The binder, an antibody Fv, covers a patch of the bacterial flagellar assembly factor FliW made up of short helices, loops and parts of the neighboring strands. Nonpolar and aromatic side chains share this surface with several glutamates. Nothing here is measured: the structures are computer models, and the effect of each sequence change is judged from the predicted interface.

Target sequence: MKRYVFIEETAYAPFLWMQSLEDPHLCFVVVNPLEFLASYQIDVKPVEIQSLELSDLSQARILSIVVVREDPALITANLQGPLIINPATCQGKQVVLLTDRYHTRHYILQEAGQLQSEAPDTRGE

Starting Fv: VH: EVQLVESGGGLVQPGGSLRLSCAASGFTSSLYAMTWVRQAPGKGLEWIGYIRLYDGNAYYASWAKSRSTISRDTSKNTVYLQMGSLRAEDMAVYYCARTIPIHRARLDAWGQGTTVTVSS VL: AIRMTQSPSSFSASTGDRVTITCQASESISNELSWYQQKPGKAPKLLIYYASKLQSGVPSRFSGSGSGTDFTLTISSLQPEDFATYYCAQFDVSSPLSIVFGGGTKVEIK

This is the structural model for those sequences.
Amino acid sequence: MKRYVFIEETAYAPFLWMQSLEDPHLCFVVVNPLEFLASYQIDVKPVEIQSLELSDLSQARILSIVVVREDPALITANLQGPLIINPATCQGKQVVLLTDRYHTRHYILQEAGQLQSEAPDTRGE
Amino acid sequence: EVQLVESGGGLVQPGGSLRLSCAASGFTSSLYAMTWVRQAPGKGLEWIGYIRLYDGNAYYASWAKSRSTISRDTSKNTVYLQMGSLRAEDMAVYYCARTIPIHRARLDAWGQGTTVTVSS
Amino acid sequence: AIRMTQSPSSFSASTGDRVTITCQASESISNELSWYQQKPGKAPKLLIYYASKLQSGVPSRFSGSGSGTDFTLTISSLQPEDFATYYCAQFDVSSPLSIVFGGGTKVEIK
Repeated sequence: MKRYVFIEETAYAPFLWMQSLEDPHLCFVVVNPLEFLASYQIDVKPVEIQSLELSDLSQARILSIVVVREDPALITANLQGPLIINPATCQGKQVVLLTDRYHTRHYILQEAGQLQSEAPDTRGE
Repeated sequence: EVQLVESGGGLVQPGGSLRLSCAASGFTSSLYAMTWVRQAPGKGLEWIGYIRLYDGNAYYASWAKSRSTISRDTSKNTVYLQMGSLRAEDMAVYYCARTIPIHRARLDAWGQGTTVTVSS
Repeated sequence: AIRMTQSPSSFSASTGDRVTITCQASESISNELSWYQQKPGKAPKLLIYYASKLQSGVPSRFSGSGSGTDFTLTISSLQPEDFATYYCAQFDVSSPLSIVFGGGTKVEIK
């Protein structure tokens, strides 16, 4: 069982820190994917949400893990593996979506106005 | 390309109000924040406030807080500055500028500014 | 509140000179300090962010340094297009975010 705390700073919003309580060196940057992709859809098996004691996803908090780069154009989010969190029980898990329309390295700040592009592995490090 | 265009400047009376617009193009992500900065004739730059585009919450310099409102219209990709109780010291060029919250030390795009003149 | 004191307020220089502009914070700050150039009638332009990082498209003759309370912008060989006013800005990352500009340094042709 791994435990995390979300740290929210006003100046850092909409981004959050997800800090491990077991490992002080393990911390993730996360963001609600609907902030940059309004068309984002979560297609998971019903068993995935039942294990979180959720009746449907409208009750869930959805977050994507972000990889921060010095160049903002290179910042990516994992849209294929979102975090689904039940805020009533404070339980969450990372799930893999059934659809293949999303990827793990989705650029979120491209200035050409296109934030729905597939994450190109050849553009990464 | 990224472009910010301020508008709404002009001549106002003392005690009056202003409503400025900053129209953005070339980016639409709610992950950015927008900042208002002004510059009186022959003076330096003065921060007014900023607005988080994702939720519309705005934050202000202490001097501006009581008479200023910063707001947004996401459908038009536009932010606004309203300021009341205008005085001679509010005569300035008003700029908007963009930053990314996760890289906060960068106002990496600026508009050309709009001029507000307060008559005597 | 953090105050930024910029010095000098103005000075005259010749093309080819090495120019140093300083910015001092009233208390120790992180590296969230930036430098801007402004020409008359124009909007400010970002030169340096995070105290020392050069913005894309900015000539390499510009450099930034410093930490804590003392920060410096250096122009290694002044060019005709560099005669302008320069501002530092501090992003106070305390909640909520605030931005504090220095008073500016005008670089004039000698």

Binder residues are marked HC (heavy chain) or LC (light chain), and unmarked residues belong to FliW. Numbering runs sequentially along each chain, not by an antibody scheme. Each design is made from, and compared with, the best so far, called the working design.

## Design 1: HC 50 and LC 95

HC Tyr50 to His is paired with LC Ser95 to Glu, and predicted affinity falls. Both original residues, in CDR-H2 and CDR-L3 respectively, only graze Thr10. The variant cannot be placed reliably on the target, so its contacts are unknown. A new carboxylate near Glu9 could be unfavorable, as could the smaller ring, but the two effects cannot be separated. Neither replacement is kept.

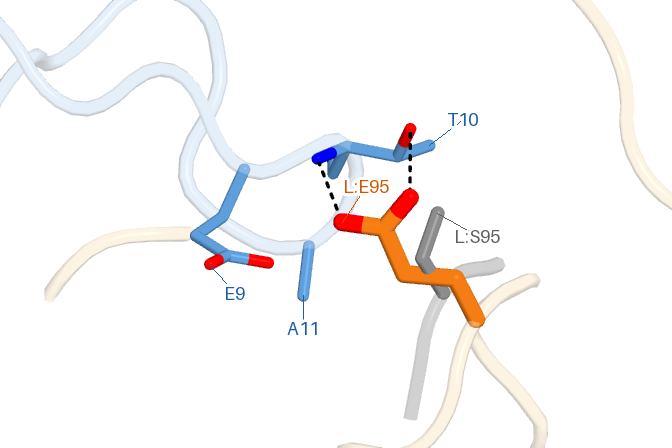
LC Ser95 to Glu beside Glu9, Thr10 and Ala11, with the old side chain in gray, the new one in orange and target residues in blue. Here and below, any dashes link polar atoms that lie close in one sampled model; the text goes by what most predictions agree on, which may be fewer bonds.

## Design 2: HC 59

With HC Tyr59 to Val, the design ranks worse. The CDR-H2 tyrosine rests against Thr10, and without it the model settles on no dependable binding arrangement. Valine is short and branched, and probably cannot span the distance that the ring covers. The tyrosine stays.

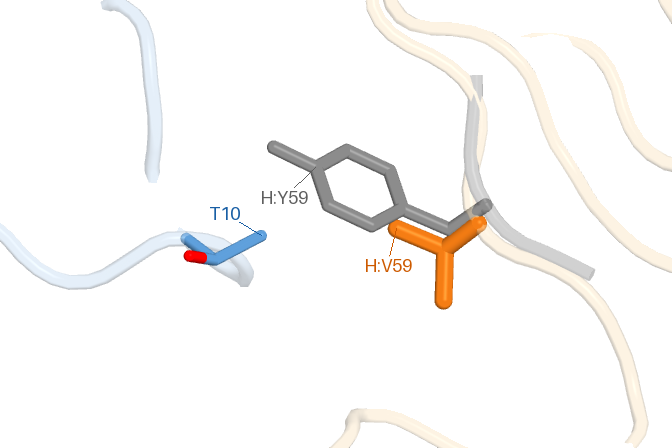
HC Tyr59 to Val, shown with Thr10.

## Design 3: HC 103 and LC 93

Replacing HC His103 with Pro and LC Val93 with Thr raises predicted affinity. In CDR-H3, histidine lies against Val68 and Glu70 and hydrogen-bonds to the Arg69 backbone. Proline gives up that bond but packs along all three residues, and its ring may steady the loop. In CDR-L3, valine hardly reaches Ala11, whereas the similarly sized but more polar threonine sits against both Ala11 and Tyr12.

Nearby, HC Pro101 gains contact with Phe15, HC Ile102 meets Ile75, and LC Glu32 forms a hydrogen bond to Tyr12. The benefit cannot be assigned to either replacement alone, and both enter the working design.

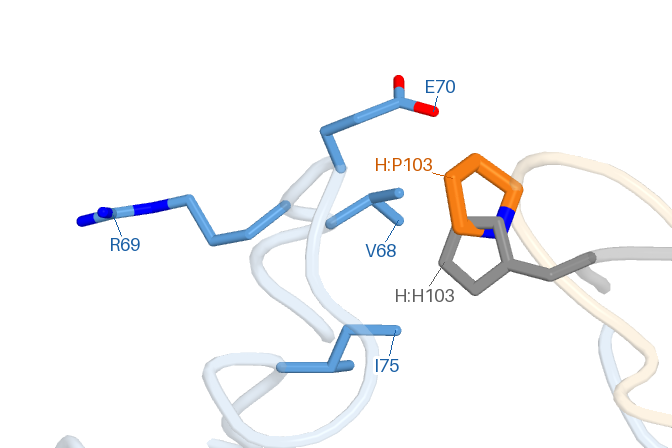
HC His103 to Pro beside Val68, Arg69, Glu70 and Ile75, with the old binder laid onto the new pose.

## Design 4: HC 106 and LC 53

The combination of HC Arg106 to Gly and LC Lys53 to Glu scores far below the working design. The CDR-H3 arginine packs against Pro72, and the CDR-L2 lysine against Glu70. No trustworthy model of the new complex emerges. Glycine removes a side chain and loosens the backbone, while glutamate puts a negative charge where it would face another. Either could account for the loss, and both are discarded.

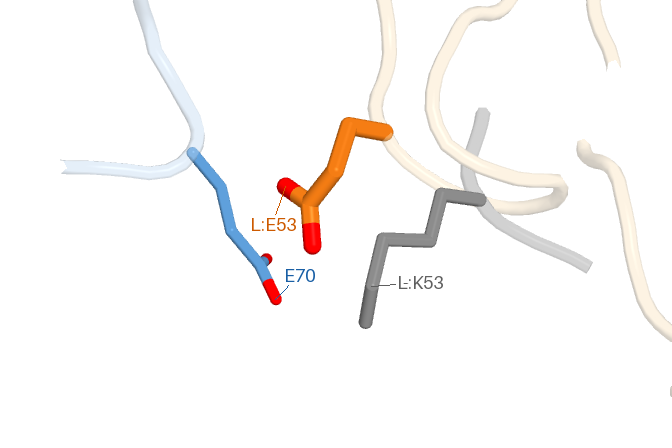
LC Lys53 to Glu, shown with Glu70.

## Design 5: HC 30

HC Ser30 to Arg, in CDR-H1, ranks better. Serine hydrogen-bonds to Glu35, including its backbone, yet arginine only brushes that residue. The new contact is a distant one, between LC Pro96 and Thr10. A positive charge may suit this acidic surface, but the local contacts do not explain the gain. Arginine is carried forward.

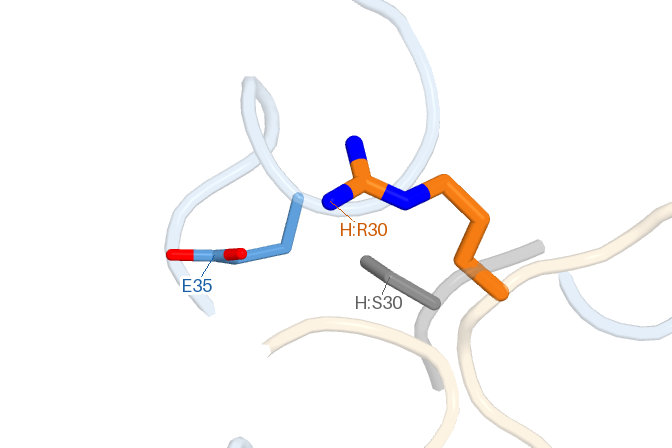
HC Ser30 to Arg, shown with Glu35.

## Design 6: HC 32

Predicted affinity drops sharply when HC Tyr32 is changed to Trp. This CDR-H1 tyrosine both packs against Leu109 and hydrogen-bonds to its backbone. With tryptophan, the position of the Fv becomes uncertain. The site probably depends on tyrosine's particular shape and hydrogen-bonding geometry, which another aromatic ring need not reproduce. The working design is unchanged.

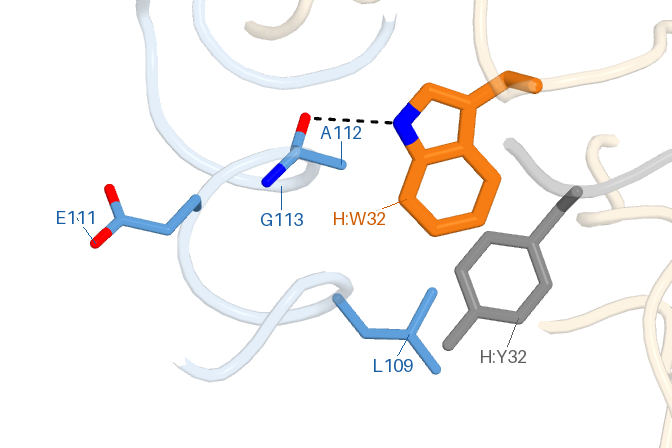
HC Tyr32 to Trp near Leu109, Glu111, Ala112 and Gly113.

## Design 7: HC 29

HC Ser29 to Ile ranks much worse. Serine, also in CDR-H1, makes a hydrogen bond to the Ile108 backbone while fitting against Leu109. The variant yields no reliable complex to inspect, but isoleucine lacks a hydroxyl and needs more room. A small polar residue appears to serve better here despite its nonpolar neighbors, and serine is retained.

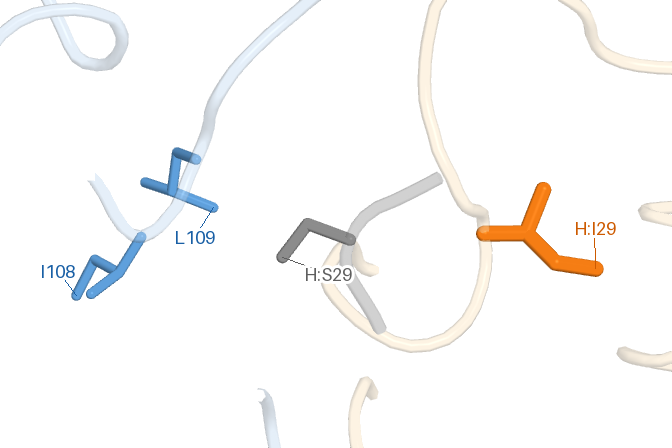
HC Ser29 to Ile beside Ile108 and Leu109, with the variant laid onto the earlier design's pose.

## Design 8: HC 102

Changing HC Ile102 to Phe brings a large fall in predicted affinity. Isoleucine, in CDR-H3, packs against Phe15 and Ile75. Phenylalanine keeps Phe15 and trades Ile75 for Tyr12, Trp17, Val29 and Val68, while HC Arg30 gains a salt bridge with Glu35.

However, HC Leu31 and HC Pro101 both lose Phe15, and the backbone hydrogen bond between HC Gly26 and Ala112 disappears. The larger ring seems to win its contacts by unseating the surrounding loops, so a replacement has to be judged across the whole interface. Isoleucine remains.

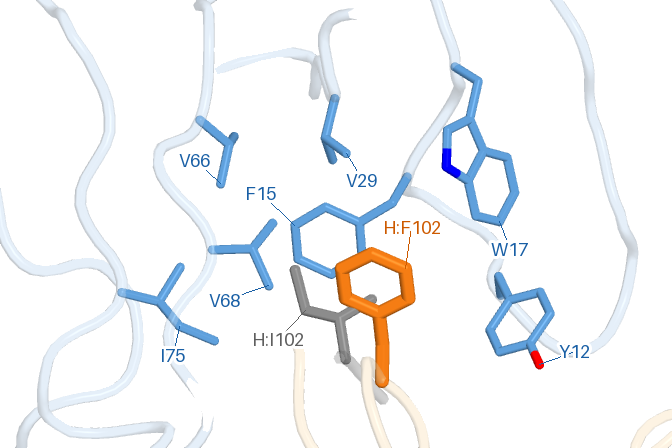
HC Ile102 to Phe among Tyr12, Phe15, Trp17, Val29, Val66, Val68 and Ile75.

## Design 9: HC 31 and HC 54

A design carrying HC Leu31 to Phe and HC Tyr54 to Phe scores below the working design. The CDR-H1 leucine sits in a nonpolar cluster of Pro14, Phe15, Phe36, Ile108 and Leu109. Phenylalanine keeps these partners and adds Val31, but HC Pro101 loses Phe15. In CDR-H2, the ring at HC 54 still covers Ala13 and Pro14 but, stripped of its hydroxyl, no longer meets Glu35. Crowding, the lost Glu35 contact, or both may be responsible. The pair is dropped.

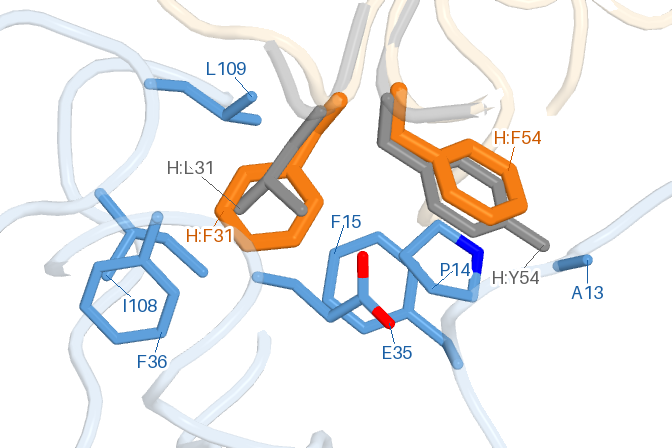
HC Leu31 to Phe and HC Tyr54 to Phe, with Ala13, Pro14, Phe15, Glu35, Phe36, Ile108 and Leu109.

## Design 10: HC 30 and HC 103

HC Arg30 to Ser, a reversion, is combined with HC Pro103 to Tyr, and the result ranks far worse. Serine restores hydrogen bonding to Glu35. Where proline lies on Val68 and Glu70, tyrosine contacts Val68 and Pro72 and bonds to the Arg69 backbone.

HC Ile100 and HC Pro101 gain packing, but CDR-H1 loses its hold through HC Gly26 on Ala112 and through HC Ser29 on Ile108 and Leu109. Design 5 suggests that the reversion explains part of the loss, and the bulky tyrosine may add to it by shifting the Fv. Arginine and proline stay.

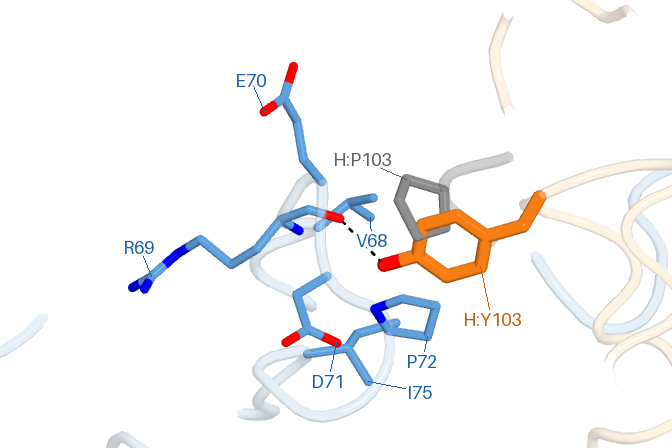
HC Pro103 to Tyr beside Val68, Arg69, Glu70, Asp71, Pro72 and Ile75, with the old binder laid onto the new pose.

## Design 11: HC 31 and LC 93

With HC Leu31 to Tyr and LC Thr93 to Phe, predicted affinity falls steeply. Leucine occupies the nonpolar cluster around Phe15, and threonine packs against Ala11 and Tyr12, hydrogen-bonding to the latter. The model cannot dock the variant with any certainty. Both replacements add bulk; tyrosine also brings a hydroxyl to a greasy site, while phenylalanine removes a bonding one. Their shares of the loss are unknown, and neither is adopted.

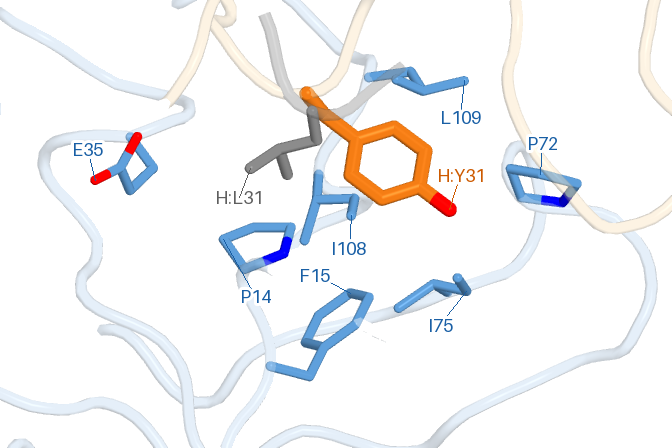
HC Leu31 to Tyr, shown with Pro14, Phe15, Glu35, Pro72, Ile75, Ile108 and Leu109.

## Design 12: LC 49 and LC 93

LC Tyr49 to Phe together with LC Thr93 to Ser ranks worse. The framework tyrosine hydrogen-bonds to Glu70, which phenylalanine scarcely reaches. Serine keeps a hydroxyl but holds none of threonine's contacts with Ala11 and Tyr12 steadily, suggesting that the methyl group helps seat the side chain.

HC Phe27 also loses Glu111. A salt bridge from HC Arg30 to Glu35 and packing of HC Pro101 on Tyr12 appear, but evidently do not compensate. Both replacements are set aside.

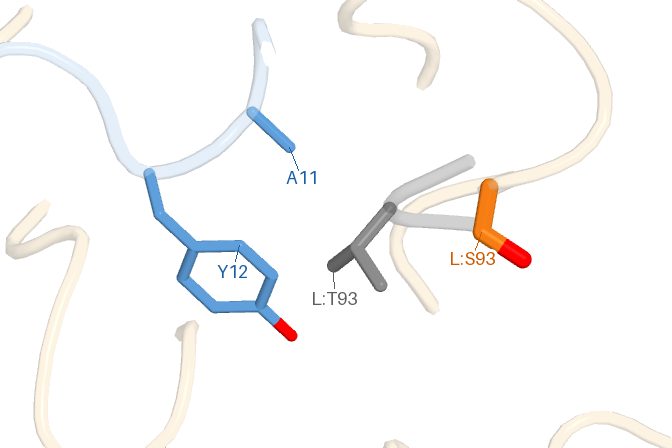
LC Thr93 to Ser beside Ala11 and Tyr12.

## Design 13: HC 31 and HC 32

Pairing HC Leu31 to Phe with HC Tyr32 to His scores well below the working design, a large loss. Phenylalanine retains leucine's partners and extends to Glu35 and Ala112. The shorter histidine loses the backbone hydrogen bond to Leu109 and is left at the edge of contact.

The surroundings rearrange: HC Phe27 moves from Glu111 to Leu109 and Gln110, HC Arg30 bonds to the Glu35 backbone, HC Val2 leaves Glu111, and HC Gly26 releases Ala112. The fall is larger than in Design 9, which also has this phenylalanine, hinting at a cost for losing HC Tyr32, though no design isolates it from the phenylalanine here. The working design stands.

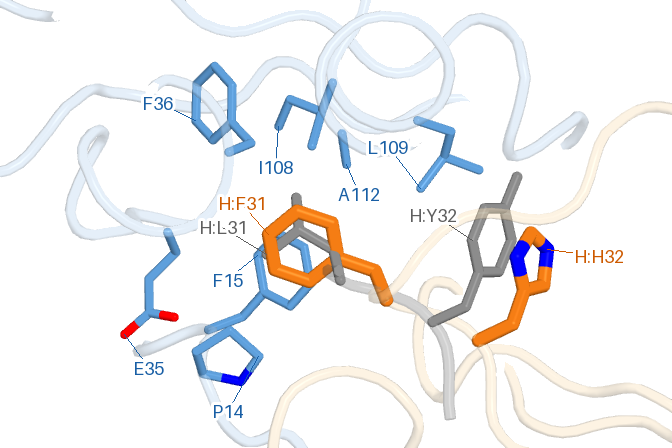
HC Leu31 to Phe and HC Tyr32 to His, with Pro14, Phe15, Glu35, Phe36, Ile108, Leu109 and Ala112.

## Design 14: HC 32 and HC 54

HC Tyr32 to Leu and HC Tyr54 to Asp together lower predicted affinity greatly. The tyrosines engage Leu109 and the Ala13, Pro14 and Glu35 patch respectively, and no convincing complex is found without them. Leucine's side chain cannot hydrogen-bond, while aspartate offers little packing surface and could repel Glu35. Either may contribute, and both tyrosines are kept.

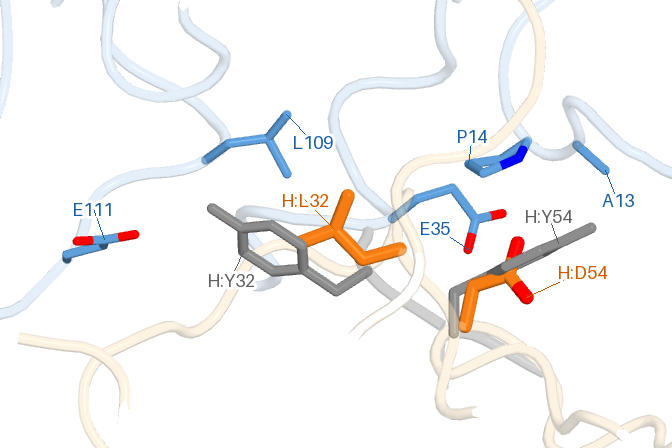
HC Tyr54 to Asp and HC Tyr32 to Leu near Ala13, Pro14, Glu35, Leu109 and Glu111, with the variant laid onto the earlier design's pose.

## Design 15: HC 52 and HC 105

When HC Arg52 is changed to Gln and HC Ala105 to Pro, predicted affinity rises. The CDR-H2 arginine hydrogen-bonds to the Thr10 backbone, whereas glutamine only skims Thr10 and Ala13. In CDR-H3, alanine has no consistent partner, but proline packs against Tyr12. HC Phe27 loses its contact with Glu111.

Proline often stacks well on aromatic rings and may stiffen the loop, while glutamine may spare the cost of partly burying a charge. The credit belongs to the pair, and both are retained.

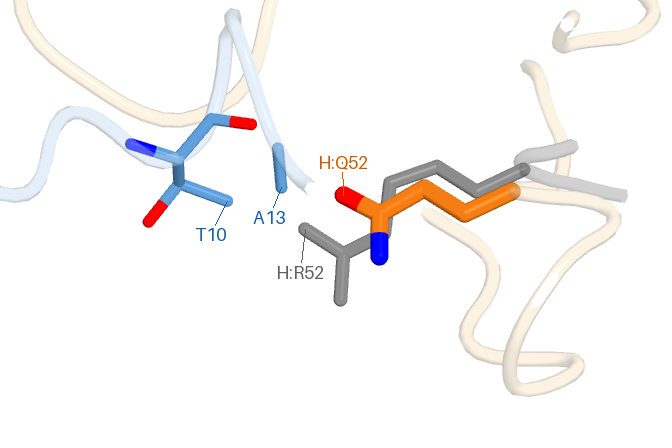
HC Arg52 to Gln beside Thr10 and Ala13.

## The resulting Fv

Design 15 is the best overall, ranking far above the starting Fv with a confidently modelled interface. It carries HC Ser30 to Arg, HC Arg52 to Gln, HC His103 to Pro, HC Ala105 to Pro and LC Val93 to Thr.

Final Fv: VH: EVQLVESGGGLVQPGGSLRLSCAASGFTSRLYAMTWVRQAPGKGLEWIGYIQLYDGNAYYASWAKSRSTISRDTSKNTVYLQMGSLRAEDMAVYYCARTIPIPRPRLDAWGQGTTVTVSS VL: AIRMTQSPSSFSASTGDRVTITCQASESISNELSWYQQKPGKAPKLLIYYASKLQSGVPSRFSGSGSGTDFTLTISSLQPEDFATYYCAQFDTSSPLSIVFGGGTKVEIK

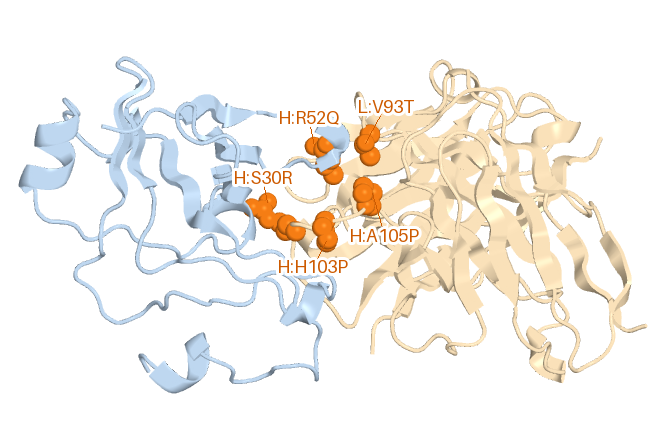
The whole final complex, with FliW in pale blue, the Fv in pale orange and side chains that differ from the start as orange spheres.

## What FliW asks of a binder

The predictions favor medium-sized aliphatic side chains around Phe15, supplied by HC Leu31 and HC Ile102. Beside them, the small HC Ser29 and the aromatic HC Tyr32 hydrogen-bond to the backbone of Ile108 and Leu109. Tyrosines at HC 54 and HC 59 cover Ala13, Pro14 and Thr10. Compact prolines at HC 103 and HC 105 suit Val68 and Tyr12, and LC Thr93 offers Tyr12 both packing and a hydrogen bond, though each of these three arrived with a second replacement.

At the acidic margins, the models favor positive charges and hydrogen-bond donors: LC Tyr49, LC Lys53 and HC Arg106 around Glu70, HC Arg98 at Glu111, and HC Arg30 near Glu35.

They argue against extra bulk at HC 29, 31 and 102, replacing the tyrosines at HC 32 and 59, and, on evidence from paired changes only, placing new acidic residues near the target's glutamates. Added contacts are not enough in themselves: the designs that rank better preserve the hold of CDR-H1 on Ile108 and Leu109 while CDR-H3 and CDR-L3 fit more closely around Tyr12 and Phe15.